# Nanobody design against a Brevibacterium cupin domain

This site on a cupin domain from Brevibacterium posed a mixed chemical problem. Its β-strands offered backbone hydrogen bonds and patches of nonpolar surface, but acidic and basic side chains lay among them, and a glycine-rich N-terminal segment ran alongside. A binder had to cover the nonpolar surface while accommodating charges of both signs.

Target sequence: MSTESTGAETSRAVGGFGGAGSGAGDTGAGSGAGDTGATGEVQLDNGIFRVTRWTIEPGGVIPMHRHEHEYVVVPMVTDTMHVRNSDGTELTAELQAGVSYTRPAGSEHEASNPDGEDAVIFVEVERL

Starting nanobody: QVKLQESGGGLVQPGESLTLSCAVSVRISRFVEFGWYRQAPGKQREMVASIAQIGQRMYLDSVKGRFTVSRDNTKNTVKLQMNSLKPEDTAIYYCNALEGRRRKYEDYWGQGTQVTVSS

Modelled complex:
């Protein structure tokens, strides 16, 4: 694991969304809809940036995944999203449409929309 | 040198409020994220709340609706308002700052402040 921080917490919450690390084709990443209720559409992968638009339907989940790269999250809607880290910590991220933020590599979590009436939609820009 | 100093901890009764403050020795606009973490005896340190550079916030489910994280660029501080405190909120609370530059991320930590909610 590459960490850019000293003594990093295993439970560091990231407002992270995302596909399965660097490998497309695992659950919830880079392809059409599956049984998870979340879809990721890769819009660009030029070896420097990978841009994925994620949609999490009500009750849907992007299954546990690890971010191998730092990334930017661009929410497309104003809503909340639930995050469960690999250590079981459960968090709520407040999203504001068009208000972007960055996250370091190394987080491992699942992202879901358990209580929503509408889809949670965001764009994730990874720097490979 | 980046230094973080927490203050505002103490002993309170259930249902009371505390405001934690984190004084930062450099301009807080330098950091991509601030976080409040806590560690109770015998437990792992856990994130309680975070606030990104332009205001996106994240909360531990058990504190959502009771705790509010904020930043004050004028006073160069980050705060955690803790309302409706419960005995399970008893812990040492740490301020964290995350700096990101040139594909490197670096955490800075305060020394912590004790919050004790009597039972």
């Amino acid at each position: 694991m590459s960490t850019e921080s000293t003594g990093a917490e295993t439970s560091r919450a990231v407002g992270g969304f995302g596909g399965a690390g660097s490998g497309a084709g695992d659950t919830g990443a880079g392809s059409g809809a599956g049984d998870t209720g979340a879809t990721g559409e890769v819009q660009l992968d030029n070896g420097i940036f990978r841009v994925t638009r994620w949609t999490i339907e009500p009750g849907g989940v992007i299954p546990m995944h690890r971010h191998e790269h730092e990334y930017v999250v661009v929410p497309m809607v104003t809503d909340t999203m639930h995050v469960r880290n690999s250590d079981g910590t459960e968090l709520t991220a407040e999203l504001q449409a068009g208000v972007s933020y960055t996250r370091p590599a190394g987080s491992e979590h699942e992202a879901s929309n358990p209580d929503g009436e509408d889809a949670v939609i965001f764009v994730e820009v990874e720097r490979l | 040198q980046v230094k973080l100093q927490e203050s505002g901890g103490g002993l309170v009764q259930p249902g009371e409020s505390l405001t934690l403050s984190c004084a930062v020795s450099v301009r807080i606009s330098r950091f991509v994220e601030f976080g409040w973490y806590r560690q109770a005896p015998g437990k792992q340190r856990e994130m309680v709340a975070s606030i990104a550079q332009i205001g996106q916030r994240m909360y531990l489910d058990s504190v959502k609706g009771r705790f509010t994280v904020s930043r004050d660029n004028t006073k160069n501080t980050v705060k955690l308002q803790m309302n409706s405190l419960k005995p399970e909120d008893t812990a040492i609370y740490y301020c964290n700052a995350l700096e990101g530059r040139r594909r490197k991320y670096e955490d800075y930590w305060g020394q912590g402040t004790q919050v004790t909610v009597s039972s």

All structures and outcomes here were computed, not measured, and may be mistaken. Residues are numbered sequentially along each chain, not by an antibody scheme.

In the starting model, the binder's CDR2 and nearby framework lay along target E90 to E94. Its CDR1 and CDR3 reached target R12, E70 and T102 to P104. Each trial began from the best design so far and was compared with it.

## Trial 1: E106Y

Binder E106, in CDR3, only grazed target E4. Replacing it with tyrosine was predicted to be tolerated but brought no gain, so the starting design was retained.

The pose shifted, and Y106 lay against target G7, A8 and E9. Other contacts formed, including a salt bridge from binder K64 to target E94, while binder R45 and M47 lost their hold on target S11 and A13. The gains and losses may have cancelled.

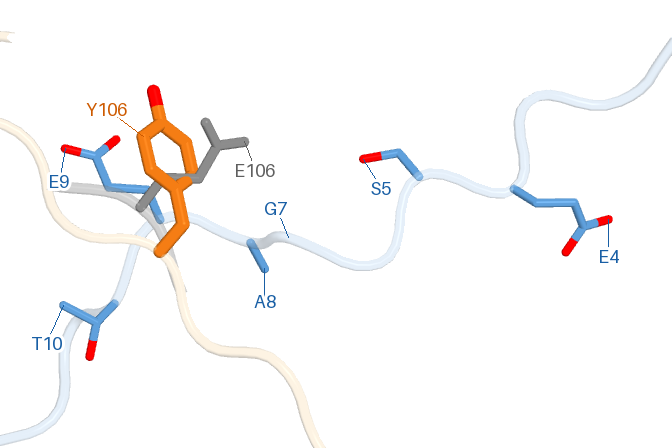
E106Y near target E4, G7, A8 and E9, with the old side chain in gray, the new one in orange and target residues in blue. In every panel, a dashed line is a polar contact in that particular model; the description keeps to bonds found in a majority of the models.

## Trial 2: E106W

The same glutamate, with its glancing contact to target E4, became tryptophan. The design came out level in the prediction and was not kept.

W106 rested on target G7, and the pose again shifted. Binder Y37 and D107 gained hydrogen bonds to target R12 and T10, respectively, while the same R45 and M47 contacts disappeared. This probably flexible stretch of the target seemed to offer neither ring a firm seat.

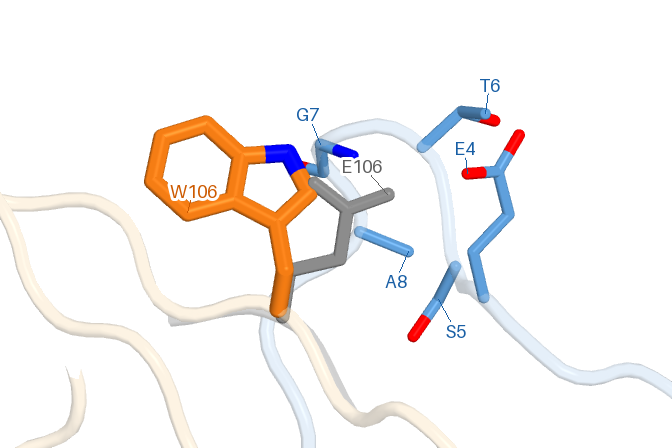
E106W beside target E4 to A8.

## Trial 3: M58Y

Binder M58, in CDR2, nestled among target A13, V14, G15, L91 and A93. Tyrosine in its place was predicted to weaken binding and was dropped.

The complex could not be modelled reliably, leaving no new contacts to read. Methionine can bend to fit between small nonpolar groups, and a rigid ring with a polar tip may have suited that space less well.

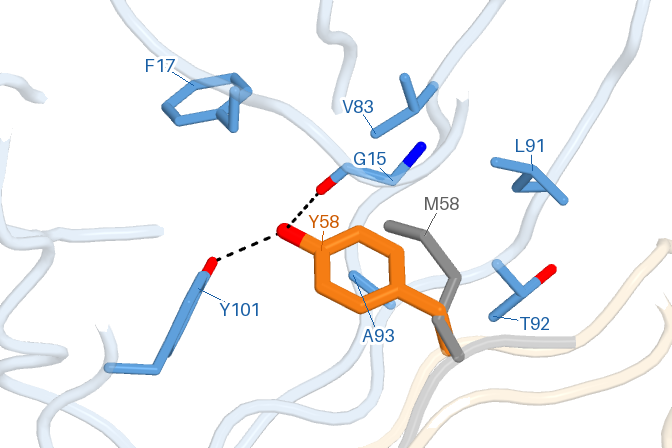
M58Y with target G15, F17, L91, A93 and Y101.

## Trial 4: Y105K

Binder Y105, in CDR3, hydrogen-bonded to target E70 and T102 and packed against E70 and P104. The lysine variant came out behind in the prediction and was set aside.

Its placement on the target was uncertain. Although lysine could in principle pair with target E70, it lacks a flat face to lay against a proline, and that surface may have mattered more than charge.

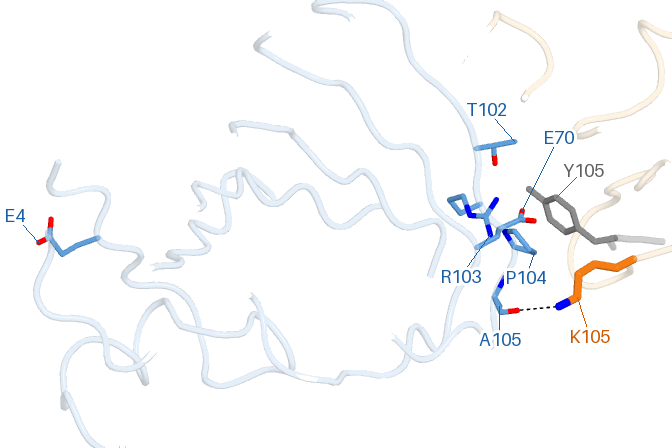
Y105K near target E70, T102, R103 and P104.

## Trial 5: M58L/R103W

Binder M58 occupied the nonpolar patch between target A13 to G15 and L91 and A93. Binder R103, in CDR3, lay against the like-charged target R127 and hydrogen-bonded to the backbone of target L128. Changing them to leucine and tryptophan was predicted to be severely damaging, and neither was kept.

No dependable pose emerged. Branched leucine may have fitted poorly where methionine lay, or tryptophan may have been too bulky near the target's C-terminus. The trial could not separate these possibilities.

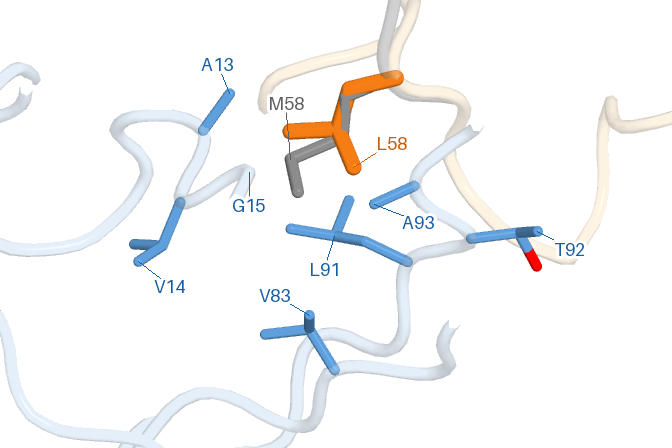
M58L among target A13, V14, G15, L91 and A93.

## Trial 6: K104R/Y105S

Binder K104 had no lasting contact with the target, whereas its neighbour Y105 engaged target E70, T102 and P104. Together, arginine and serine at these positions were predicted to be harmful, so the starting design stayed.

The binding geometry was again unresolved. Serine kept a hydroxyl but gave up the ring and its reach. That would fit the result with lysine at 105, although an effect of K104R could not be excluded.

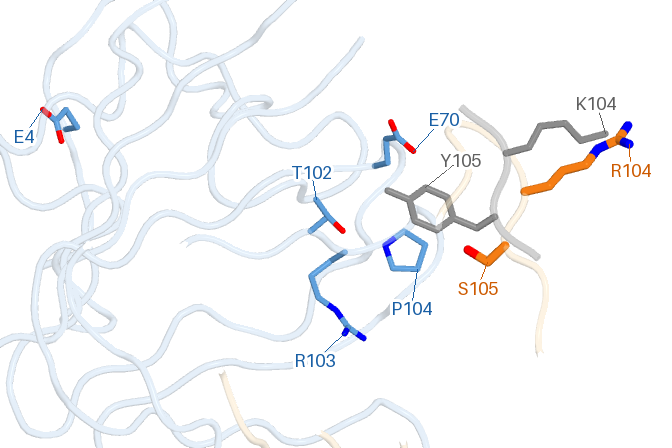
K104R/Y105S near target E4, E70, T102 and P104.

## Trial 7: R57K

Binder R57, in CDR2, held target E94 through a backbone hydrogen bond, packing and a salt bridge. Lysine was predicted to be harmless, though no improvement, and was not adopted.

K57 kept only the backbone hydrogen bond, and binder R45 lost its bond to target S11. The salt bridge therefore appeared dispensable, perhaps because water competes well for exposed charges.

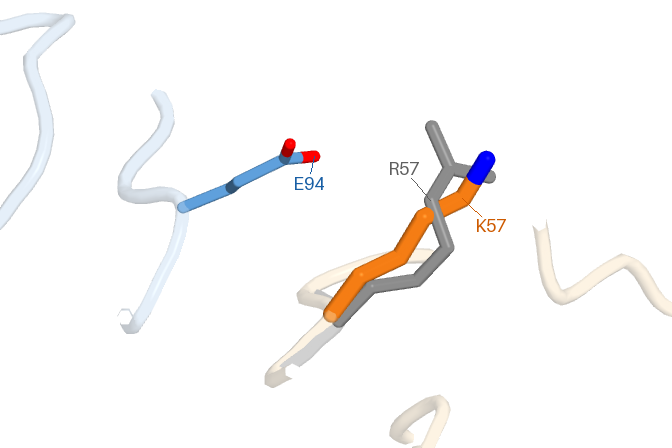
R57K beside target E94.

## Trial 8: N96S

Binder N96, at the base of CDR3, brushed target R12. Shortening it to serine left predicted binding about the same, and asparagine was retained.

S96 made no persistent contact, and binder R45 and M47 disengaged from target S11 and A13. These contacts had now been lost repeatedly without penalty, suggesting that they contributed little.

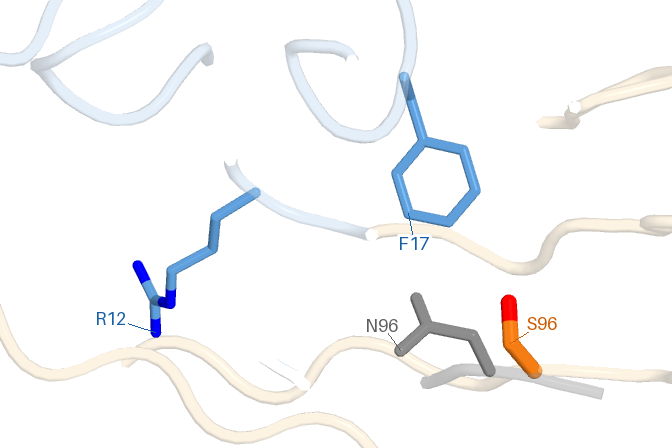
N96S near target R12 and F17.

## Trial 9: Y105W

Binder Y105, which sat on target E70 and P104 and hydrogen-bonded to E70 and T102, became tryptophan. This was predicted to strengthen binding greatly, and the variant became the best design so far.

W105 kept a hydrogen bond to target E70 and spread across target E70, T102, R103 and P104. The bond to T102 was gone. The larger indole probably covered this patch more fully while its NH could still serve the carboxylate, a combination that neither lysine nor serine offered.

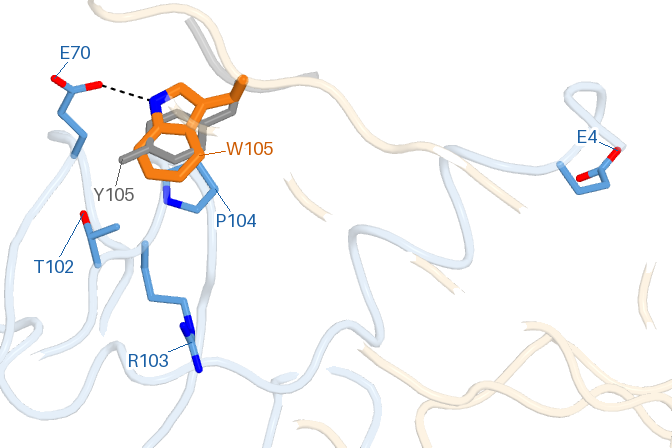
Y105W with target E70, T102, R103 and P104.

## Trial 10: E33D/G100R

Binder E33, in CDR1, formed salt bridges with target R12 and R103, while binder G100, in CDR3, had no regular contact. With aspartate and arginine in their places, the design came out ahead in the prediction. Both substitutions were carried forward with W105.

D33 preserved the salt bridges and also packed against target R12. R100 paired with target E70, though it lay near the positive target R127. Binder D107 lost its salt bridge to target R12 and gained a hydrogen bond to S11, and binder R103 and W109 lost some packing. A snugger fit of the shorter acid or the new ion pair could have helped, but neither substitution was tested alone.

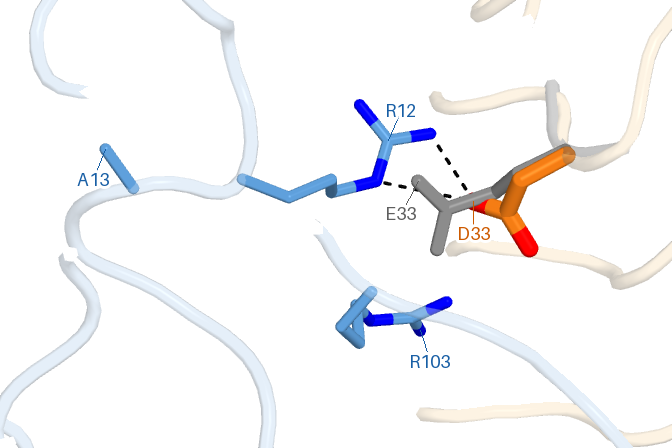
E33D near target R12, A13 and R103.

## Trial 11: W105L

Binder W105 covered target T102 to P104 and both packed against and hydrogen-bonded to E70. Leucine here was predicted to be very harmful, and tryptophan stayed.

The model gave no trustworthy arrangement for the complex. Leucine is hydrophobic but has neither a broad face nor a side-chain hydrogen-bond donor. Taken together, the variants at 105 suggested a need for an aromatic ring bearing a donor.

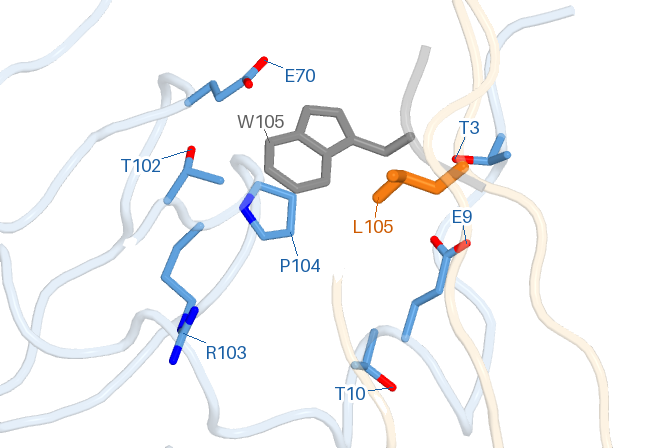
W105L near target E70, T102, R103 and P104.

## Trial 12: Q56Y

Binder Q56, in CDR2, leaned on target Y101. Tyrosine was predicted to be tolerated, without advantage, and was not carried forward.

Y56 reached target A93 and L95 as well as Y101. The wider contact did not explain the unchanged outcome, and it showed that extra packing need not improve a prediction.

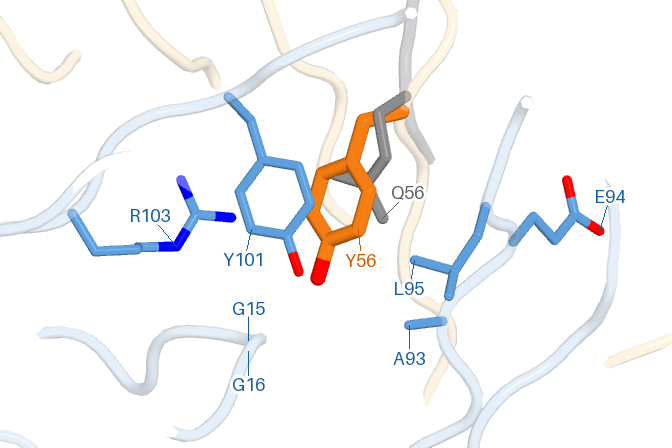
Q56Y with target A93, E94, L95 and Y101.

## Trial 13: G55E/R100E

Binder G55, in CDR2, scarcely met target Q96, and binder R100 formed a salt bridge with target E70 close to R127. Making both glutamate came out even in the prediction, leaving the best design so far unchanged.

E55 remained at the margin, while E100 now faced the like charge of target E70. Binder R103 took over the salt bridge to E70 and packed against target R127, which may have compensated. Arginine at 100 thus did not appear essential.

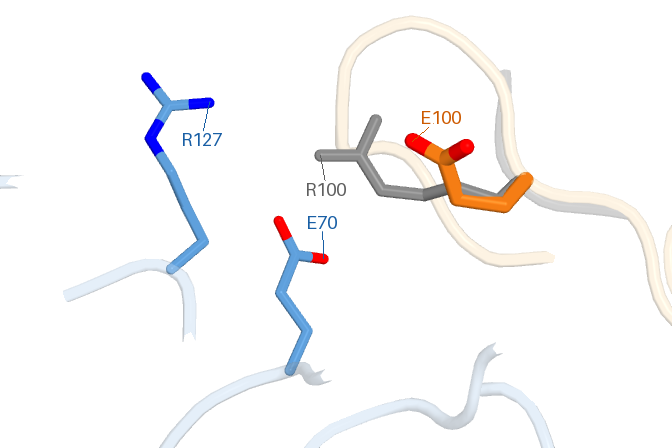
R100E near target E70 and R127.

## Trial 14: I54G

Binder I54, in CDR2, packed against target V99. Removing its side chain was predicted to be advantageous, and G54 joined D33, R100 and W105 in the best design so far.

G54 made only faint contact with target V99, and the pose shifted. Binder Y37 and N96 now packed against target R12, and binder M58 reached target A20. Less bulk or a more flexible loop may have let the nanobody settle more comfortably, outweighing the lost hydrophobic contact.

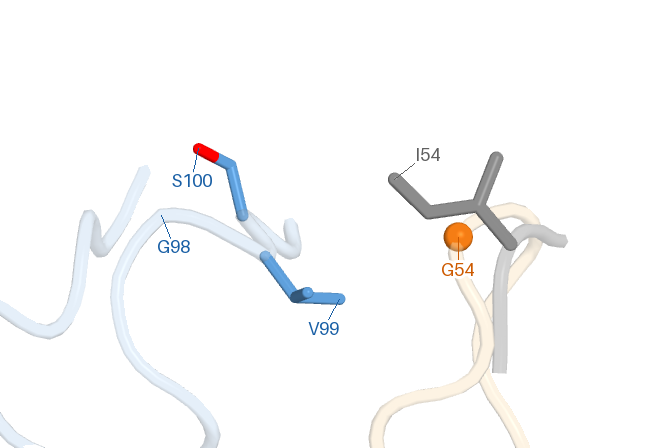
I54G beside target G98, V99 and S100.

## Trial 15: Q56M

Binder Q56, still resting on target Y101, was changed to methionine. The substitution was predicted to be harmless but no more helpful, so glutamine remained.

M56 packed against target E94 and Y101. Elsewhere, binder M58 lost contact with target A20, and binder W109 lost its hydrogen bond to the T10 backbone of the target. With glutamine, tyrosine and methionine performing alike, position 56 seemed permissive.

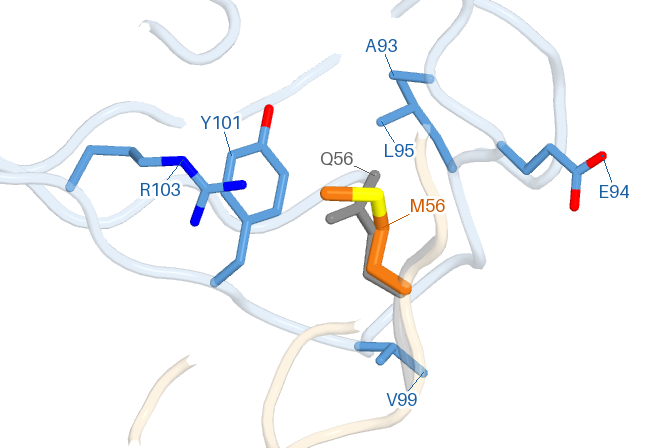
Q56M with target A93, E94, L95 and Y101.

## Trial 16: D107G

Binder D107, in CDR3, packed against target S11 and R12 and hydrogen-bonded to S11 and the R12 backbone. Glycine made little difference to predicted binding and was not kept.

G107 only skimmed target S5, and the pose shifted. Binder D33 and N96 no longer packed against target R12, nor binder M58 against A20. The contacts did not reveal why these losses cost so little, though the target's N-terminal segment may have been able to adopt several comparable arrangements.

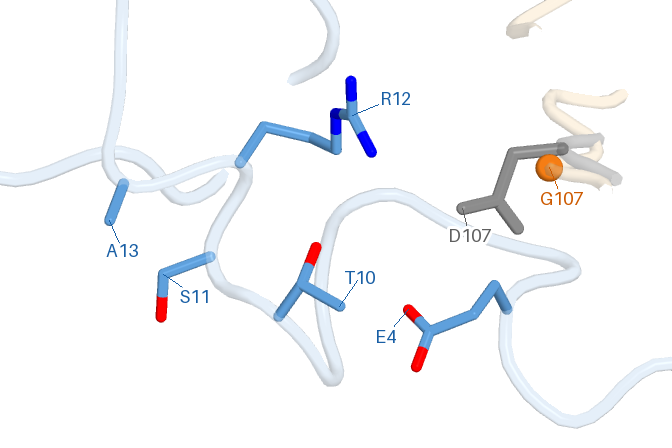
D107G near target T10, S11, R12 and A13.

## The final design

The best design overall came from trial 14 and carried E33D/I54G/G100R/Y105W. It came out far ahead of the starting nanobody in the prediction, and its interface was modelled with confidence.

Final nanobody: QVKLQESGGGLVQPGESLTLSCAVSVRISRFVDFGWYRQAPGKQREMVASIAQGGQRMYLDSVKGRFTVSRDNTKNTVKLQMNSLKPEDTAIYYCNALERRRRKWEDYWGQGTQVTVSS

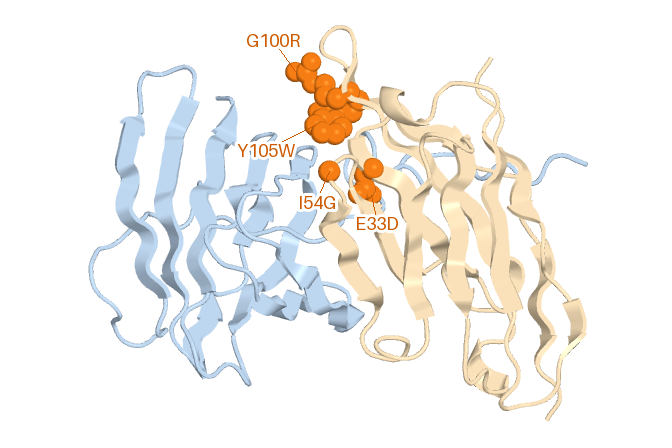
The final complex, with the target in pale blue, the binder in pale orange and the side chains that differ from the start as orange spheres.

## What this target wants

Above all, the predictions favored a large aromatic side chain with a hydrogen-bond donor at binder position 105, covering target T102 to P104 and bonding to E70. Tryptophan did best and tyrosine served less well, while designs with lysine, serine or leucine fell behind. They also favored keeping the flexible, nonpolar methionine at binder 58, against target L91 and A93, and using glycine instead of isoleucine at binder 54. Tyrosine at 58 was disfavored, as was M58L/R103W as a pair.

The modelled interface also rested on backbone hydrogen bonds from binder R57, Y59 and D61 to target E94, T92 and E90, respectively, and on an acid at binder 33 between target R12 and R103. These persisted from start to finish, but were never tested by removal. E33D/G100R was favored as a pair, although a positive charge at 100 did not seem required.

The predictions gave little reason to add bulk at binder 56 or 106, and they tolerated the loss of side-chain contacts at 57, 96 and 107. They favored a close fit at a few central positions over accumulating contacts around the rim.